# A nanobody against probable proteasome subunit beta type-1

The nanobody covers a largely helical surface of probable proteasome subunit beta type-1 from Opisthokonta, where methionine, tyrosine and leucine side chains lie among polar residues. All structures and outcomes here come from model predictions, and none from experiment.

Target sequence: MMSNEKEMTGTTIIAIKYDDGVLIGADSRTSMGAYVSSRVTDKLTQITDKIFVCRSGSSADTQMISSYLRMYLSMYSQLEDSIPQVQRAAALASKIIYENPSLLAGLIVAGYDDKPRVFNISLGGSLTERDWAIGGSGSAFIYGYCDVNWRSGMSLEEGIRFVRNAVSCAINRDNASGGCIRMSAISRTGVQRYFYPGDKVLQ

Starting nanobody: QLQLVESGGGLVQAGGSMRLSCAASGFTGILLMGWHRQAPGKQRELVAKIMFDLILYDDSVKGRFTISRDNTKNTVYLQMNSLKVEDTAVYYCAAHVLSELQIPLYWGQGTQVTVSS

The two are predicted to dock like this:
């Protein structure tokens, strides 16, 4: 008799830098084994005004990590009377995953403190800063697209097109990714959210 | 079976010291622990809280009170020095705990601290 069925984020997540900030995107499917448990999951979890976690892996594990980050950064900001730093959020997430090897979490920590920052945190807790990052099962289908088409200096409109194309490709090819596309643009001026329902996913 | 149990309260003269302890049992996933107090006729107010390397104190107790935590025993301590009559209150232990998709706040039963002049 078989595996313990946890709610898993079979997932496509992406974050990129663009001219004015970071742009993050994800599909919206979650599963419990072969059963799709949601088509409208929000995998882009806000932890401060301008810092988000893009979640892949176990829904429960990644939500726990996000709650730790949110509480810690709130307290840190009170003590230091300063804006939260993306690098500090990413470092704490990496430390949590590294020190707790039973957690199933692959994360992108992205946001805007005094500049746009993107950090990839792999299973096992390896931490890397990047200009763009992808994760989840769907990333296997879009690595080539992102590697060829990403360039520095993208406008917001160009970034939206890039992310929408990448996540659409993953949804169409990865049976563990699906539903809608959620995106957020995070810049000096704030957060702008975008939503593309299933019929607006590009072919 | 989930319990926060305070101990160490009692009567002390102004200028004295007292140490409170709070043992947490039955919990997994404690994120943050702290102390609150409630003086007669007033609302419950934060005294101090601790999470990892971060410690926050209310301004009225800074320099006089010290919070510490023993993670191996899930126990938090409050060392109270230079006590004043206005520190008289019921002191409550609190813990923020990750449970499913939420972070509920749990309270102890409280321990009375009375500071006499």
């Amino acid at each position: 008799m078989m595996s313990n069925e946890k709610e898993m984020t079979g997932t496509t997540i992406i974050a990129i830098k663009y001219d004015d900030g970071v742009l993050i995107g994800a599909d919206s499917r979650t599963s419990m084994g072969a059963y799709v448990s949601s088509r409208v999951t929000d995998k882009l979890t806000q932890i401060t005004d301008k810092i988000f976690v893009c979640r892949s892996g176990s829904s429960a594990d990644t939500q726990m990590i996000s709650s730790y980050l949110r509480m810690y950064l709130s307290m840190y900001s009170q003590l230091e009377d300063s804006i939260p730093q993306v690098q500090r959020a990413a470092a704490l997430a990496s430390k949590i995953i590294y020190e707790n090897p039973s957690l199933l979490a692959g994360l992108i920590v992205a946001g805007y403190d005094d500049k746009p920052r993107v950090f990839n945190i792999s299973l096992g807790g390896s931490l890397t800063e990047r200009d763009w990052a992808i994760g989840g099962s769907g990333s296997a289908f879009i690595y080539g697209y992102c590697d060829v088409n990403w360039r520095s200096g993208m406008s917001l409109e160009e970034g939206i097109r890039f992310v929408r194309n990448a996540v659409s490709c993953a949804i169409n090819r990865d049976n563990a990714s699906g539903g809608c596309i959620r995106m957020s643009a995070i810049s000096r001026t704030g957060v702008q959210r975008y939503f593309y329902p299933g019929d607006k996913v590009l072919q | 079976q989930l319990q926060l149990v305070e101990s160490g309260g009692g009567l002390v003269q102004a200028g004295g010291s007292m140490r409170l302890s709070c043992a947490a049992s039955g919990f997994t996933g404690i994120l943050l622990m702290g102390w609150h107090r409630q003086a007669p006729g007033k609302q419950r107010e934060l005294v101090a809280k601790i999470m990892f390397d971060l410690i926050l104190y209310d301004d009225s107790v800074k320099g006089r009170f010290t919070i510490s935590r023993d993670n191996t025993k899930n126990t938090v301590y409050l060392q109270m020095n230079s006590l004043k009559v206005e520190d008289t209150a019921v002191y409550y232990c609190a813990a923020h705990v990750l449970s499913e998709l939420q972070i509920p706040l749990y309270w102890g039963q409280g321990t009375q601290v009375t500071v006499s002049s």

Residues are numbered sequentially along each chain, without an antibody numbering scheme. Each candidate is made from, and compared with, the parent sequence, meaning the best design so far.

## CDR2 and the neighboring CDR1

L to R at position 54, in CDR2, is predicted to bind worse. The binder's L54 rests against target Y72, M75, Y76 and L79. A charged group probably suits this greasy patch poorly, though the candidate has no reliable pose to confirm it.

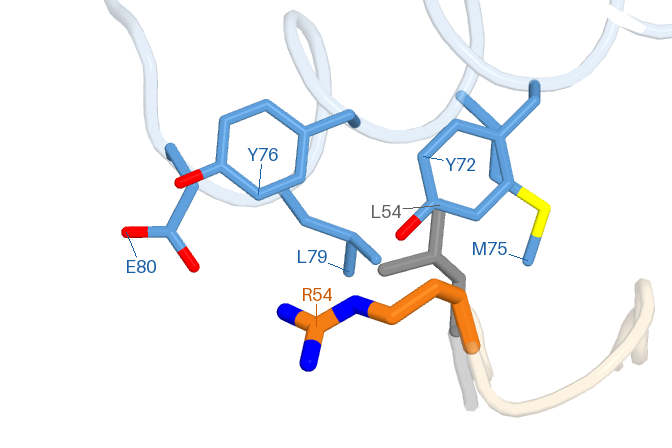
L to R at position 54, overlaid on the parent pose, with the old side chain gray, the new one orange and target Y72, M75, Y76 and L79 blue. Here and below, any dashes link polar atoms that lie close in one sampled model; the text goes by what most predictions agree on, which may be fewer bonds.

Pairing G to N at position 29 with L to R at position 54 also weakens the modelled interaction. G29, in CDR1, only grazes target Y68. The candidate cannot be placed with confidence, and the arginine alone could account for the loss.

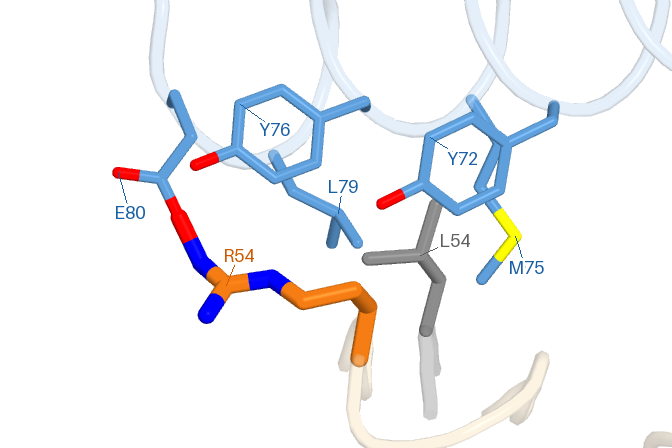
L to R at position 54, beside target Y72, M75, Y76 and L79.

M to L at position 51 is computed to be unfavorable. This CDR2 methionine lies against target Y68, M71 and Y72. Leucine is also hydrophobic, so its shorter, branched shape may be the difficulty, but its placement is uncertain.

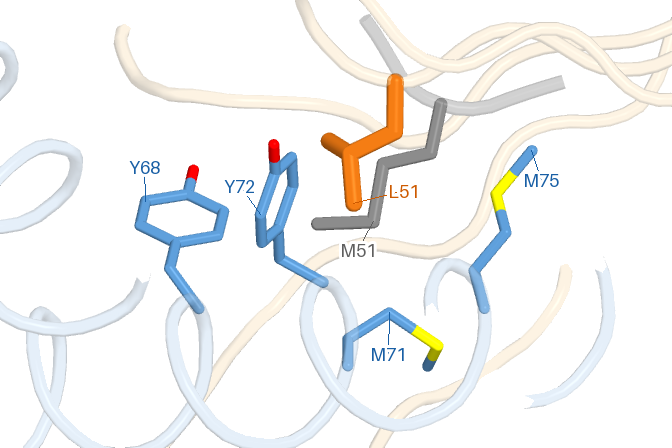
M to L at position 51, with target Y68, M71, Y72 and M75.

Together, I to Y at position 30 and L to W at position 54 are predicted to be deleterious. The binder's I30 only brushes target Y68, while its L54 sits in the hydrophobic patch. The larger rings may crowd the interface, but no dependable pose emerges and neither edit is tested alone.

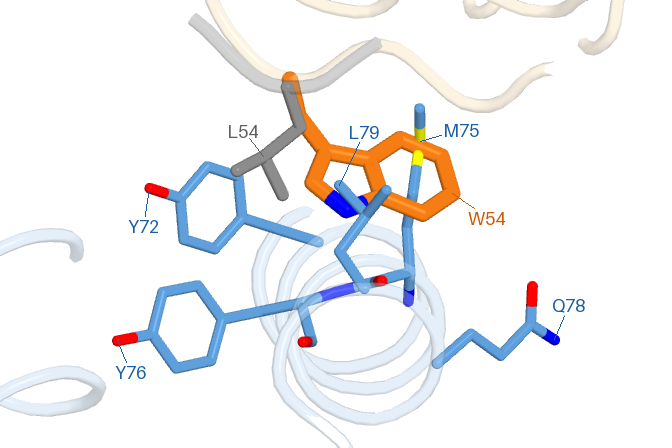
L to W at position 54, overlaid on the parent pose near target Y72, M75, Y76 and L79.

## CDR3 and CDR2 along the helical face

With L to S at position 101, the candidate is predicted to bind better. This CDR3 residue contacts target Q63 both before and after, so the contacts do not explain the gain. A small hydroxyl side chain may suit these polar surroundings better than leucine. The edit is carried forward.

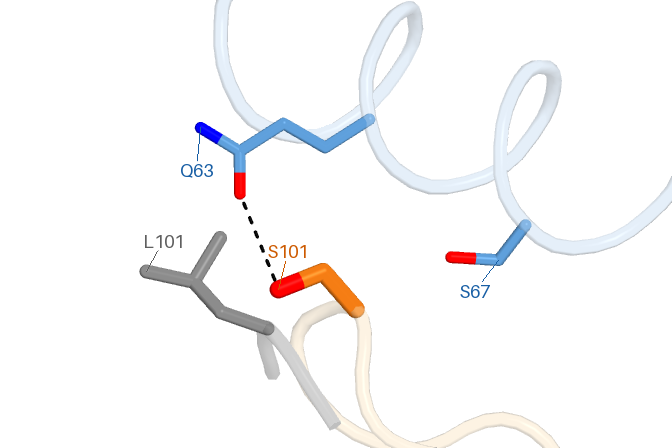
L to S at position 101, near target Q63 and S67.

K to L at position 49 makes the modelled interaction much weaker. The CDR2 lysine leans on target M75, and the leucine candidate has no trustworthy pose. Lysine's long reach or its charge may supply something that hydrophobicity alone cannot.

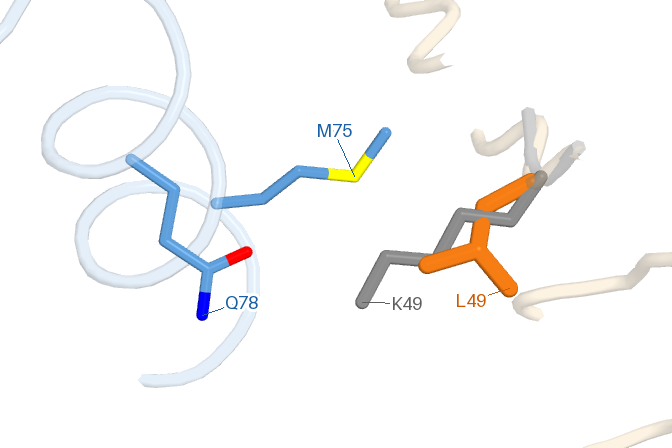
K to L at position 49, overlaid on the parent pose beside target M75 and Q78.

A candidate combining L to V at position 54 and L to I at position 98 is predicted to bind worse. Valine keeps target Y72, M75 and Y76 but loses L79, as does the binder's L56. In CDR3, residue 98 trades target M64 for N100. Other contacts rearrange too, so the loss cannot be assigned to either edit.

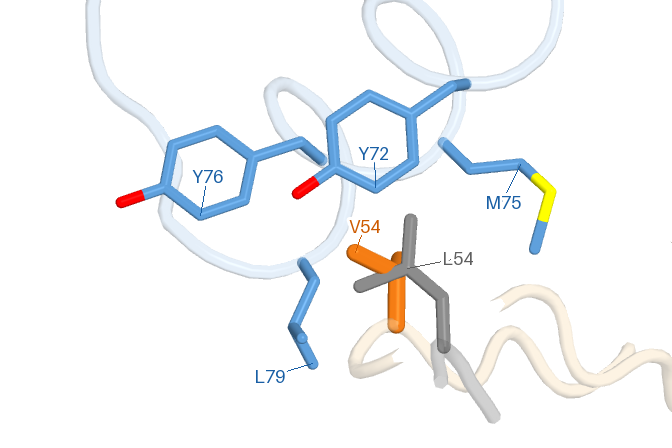
L to V at position 54, with target Y72, M75, Y76 and L79.

H to S at position 96 is predicted to be neutral. The CDR3 histidine lies against target M71, whereas serine only skims target Y68, which suggests that the ring's contact contributes little. The parent sequence keeps histidine.

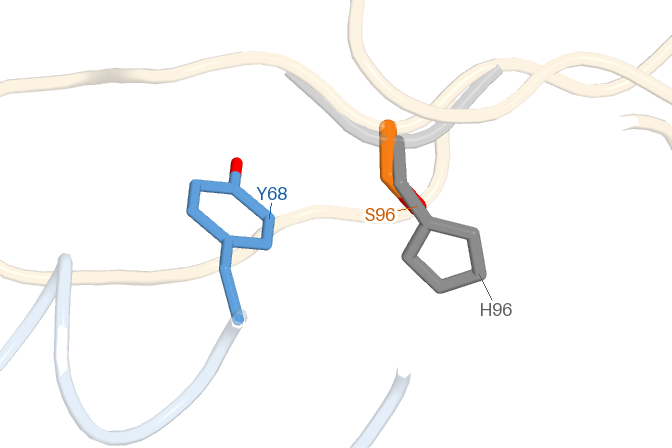
H to S at position 96 near target Y68, with the parent overlaid on the new pose.

## CDR1 and CDR3

G to S at position 29 with L to I at position 98 leaves the modelled interaction about the same. The serine comes just within reach of target N100, and isoleucine retains target M64. The binder's S101 gains contact with target A60 and a hydrogen bond to target D61, while its I103 moves from target M71 to M64. Neither edit is kept.

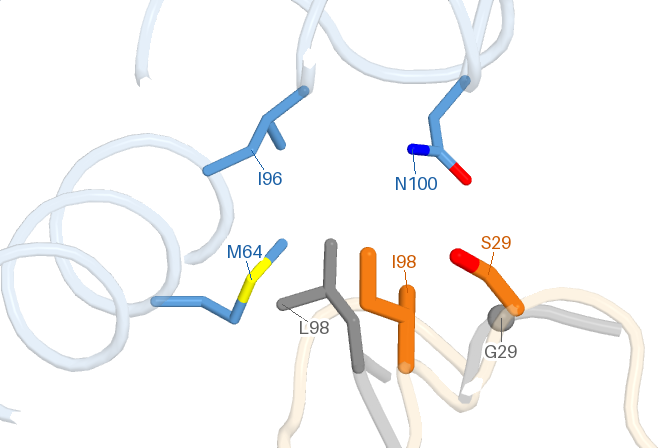
L to I at position 98 and G to S at position 29 near target M64, I96 and N100, with the parent overlaid on the new pose.

With L to D at position 32 and E to G at position 100, the modelled interaction gets much stronger. In CDR1, leucine's contact with target M71 gives way to a hydrogen bond from aspartate to target Y68, whose hydroxyl is a natural partner for a carboxylate. In CDR3, the glutamate has no consistent partner, while glycine lightly touches target D61, M64 and L103.

The pose also shifts: binder F52 gains target A91, binder L98 gains target N100 and L103, and binder I103 leaves target S67 and M71. Removing a negative charge near target D61 may help alongside the new hydrogen bond, but the effects are not separated. Both edits enter the parent sequence.

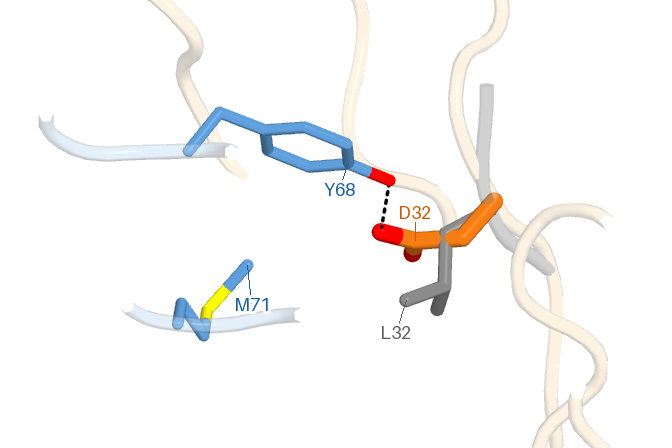
L to D at position 32 near target Y68 and M71, with the parent overlaid on the new pose.

## Hydrophobic contacts of CDR2 and CDR3

M to L at position 51 plus S to P at position 101 is computed to be strongly unfavorable. Residue 51 keeps target Y68 and Y72 but exchanges M71 and M75 for L92. Proline lacks the hydroxyl of serine and loses the parent's hydrogen bond to target D61. The binder's F52 and D53 both let go of target Y72, and new contacts, including a salt bridge from D53 to target K95, apparently do not compensate. Either edit could be responsible.

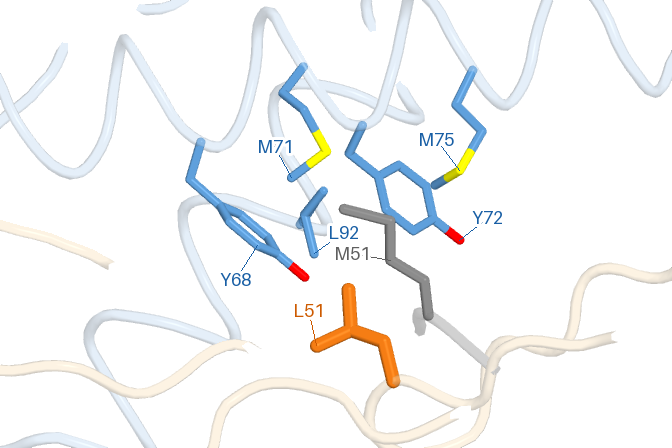
M to L at position 51, among target Y68, M71, Y72, M75 and L92.

On this parent sequence, L to V at position 54 with L to I at position 98 is predicted to be neutral. Valine holds target Y72 and Y76 but drops M75, while isoleucine preserves the contacts with target M64, N100 and L103. The shifted pose may accommodate the pair more readily than the earlier one. Both leucines stay.

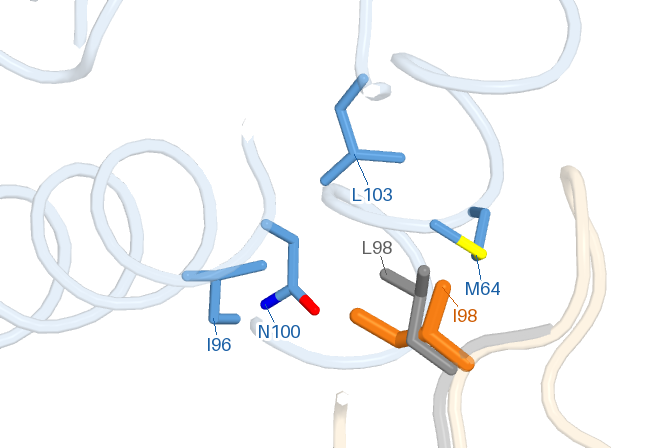
L to I at position 98, with target M64, I96, N100 and L103.

The candidate carrying K to L at position 49 and F to L at position 52 is predicted to bind far worse. Residue 49 now sits more firmly on target M75, but residue 52 loses target Y72, A91 and L92, keeping only K95. Losing the broad aromatic ring is a plausible cause, although the edit at 49 is already very unfavorable alone in an earlier parent.

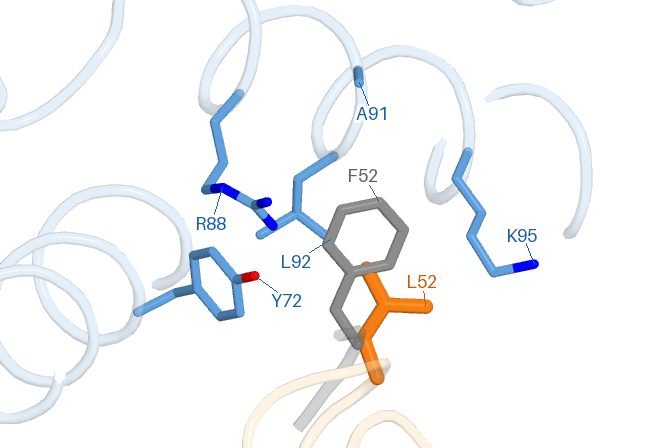
F to L at position 52, facing target Y72, A91, L92 and K95.

L to Y at position 98 is predicted to be highly deleterious. Tyrosine keeps target M64 and L103 but loses N100. That modest change hardly explains so large a drop, but a site that accommodates leucine or isoleucine may be too tight for a ring with a polar tip.

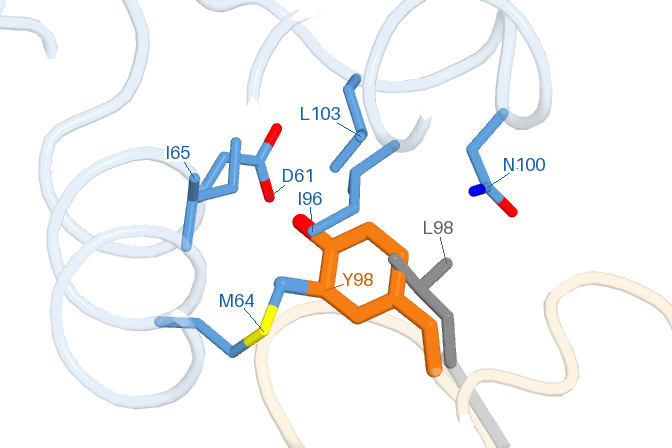
L to Y at position 98, near target D61, M64, N100 and L103.

The modelled interaction gets far weaker with M to G at position 51. Methionine spans target Y68, M71, Y72 and M75, whereas glycine offers only a backbone hydrogen bond to Y72. Taken with the leucine result, this suggests that the site needs a long, flexible, nonpolar side chain.

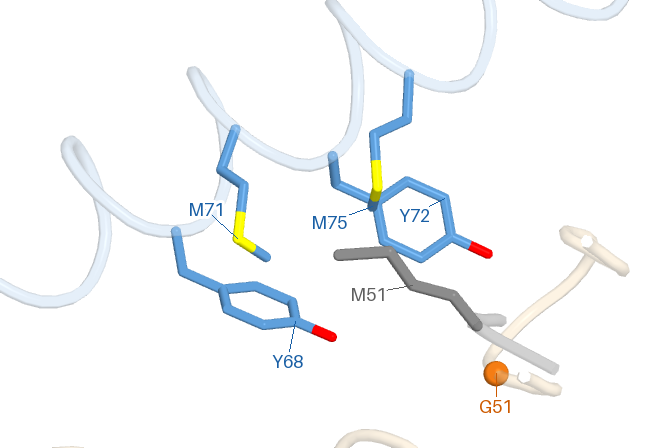
M to G at position 51, beside target Y68, M71, Y72 and M75.

## The target's N100 loop and the patch around Y76

G to S at position 29, made alone, is computed to be favorable. Glycine only grazes target N100, while serine forms a hydrogen bond to it, the likely source of the gain. That bond is absent from the earlier neutral candidate with this serine, which has a different parent and a second edit. Serine is carried forward.

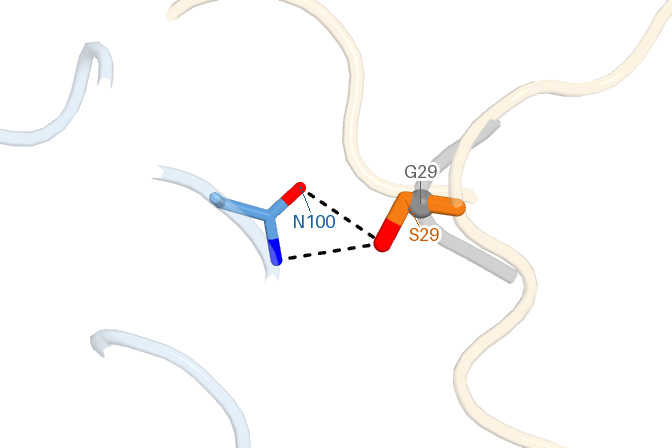
G to S at position 29, next to target N100.

By itself, L to V at position 54 is predicted to bind worse. Valine retains target Y72 and Y76 but loses M75 and L79, and the binder's F52 slips off target A91. Leucine's reach seems to matter: both unfavorable valine candidates give up target L79, whereas the neutral one comes from a parent whose L54 already lacks that contact. Leucine is retained.

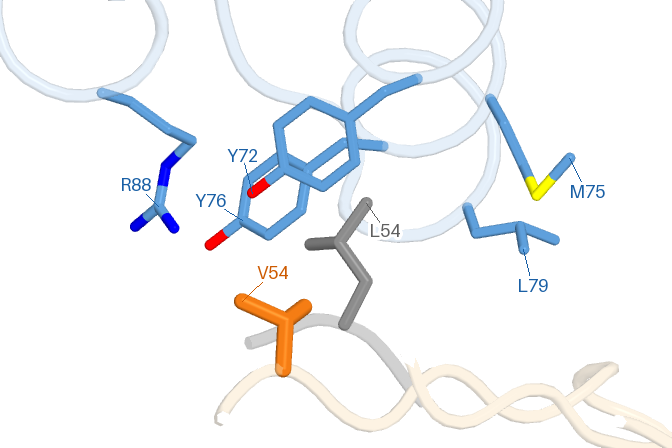
L to V at position 54, against target Y72, M75, Y76 and L79.

## The whole interface

The best design is predicted to bind far better than the start. It carries G to S at position 29, L to D at position 32, E to G at position 100 and L to S at position 101.

Final nanobody: QLQLVESGGGLVQAGGSMRLSCAASGFTSILDMGWHRQAPGKQRELVAKIMFDLILYDDSVKGRFTISRDNTKNTVYLQMNSLKVEDTAVYYCAAHVLSGSQIPLYWGQGTQVTVSS

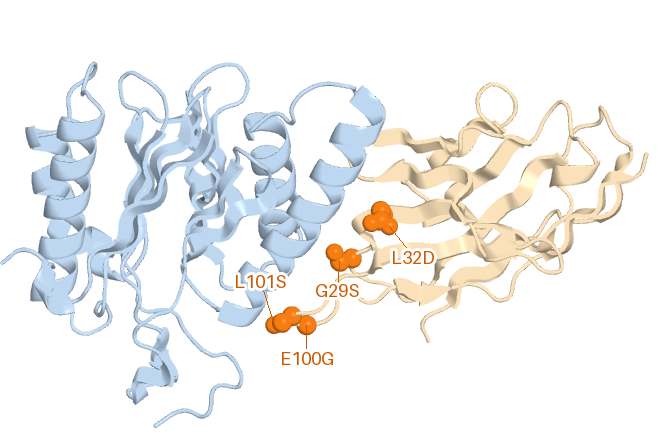
The final complex, with the target pale blue, the binder pale orange and side chains that differ from the start as orange spheres.

The predictions favor a hydrophobic CDR2 of closely matched shape: flexible methionine at 51 across target Y68, M71, Y72 and M75, and leucine at 54 reaching to target L79. Beside them, lysine at 49 rests on target M75, and phenylalanine at 52 links target Y72 with A91, L92 and K95. The binder's D53, never edited, hydrogen bonds to target Y72 and forms a salt bridge with target R88. In CDR3, position 98 is best kept aliphatic against target M64 and L103.

Around this core, the predictions favor small or polar residues: serine at 29 for target N100, serine at 101 near target D61, and aspartate at 32 for target Y68 together with glycine at 100. They disfavor arginine or valine at 54, leucine or glycine at 51, leucine at 49 and tyrosine at 98. Tryptophan at 54, leucine at 52 and proline at 101 also call for caution, though each appears only alongside another edit.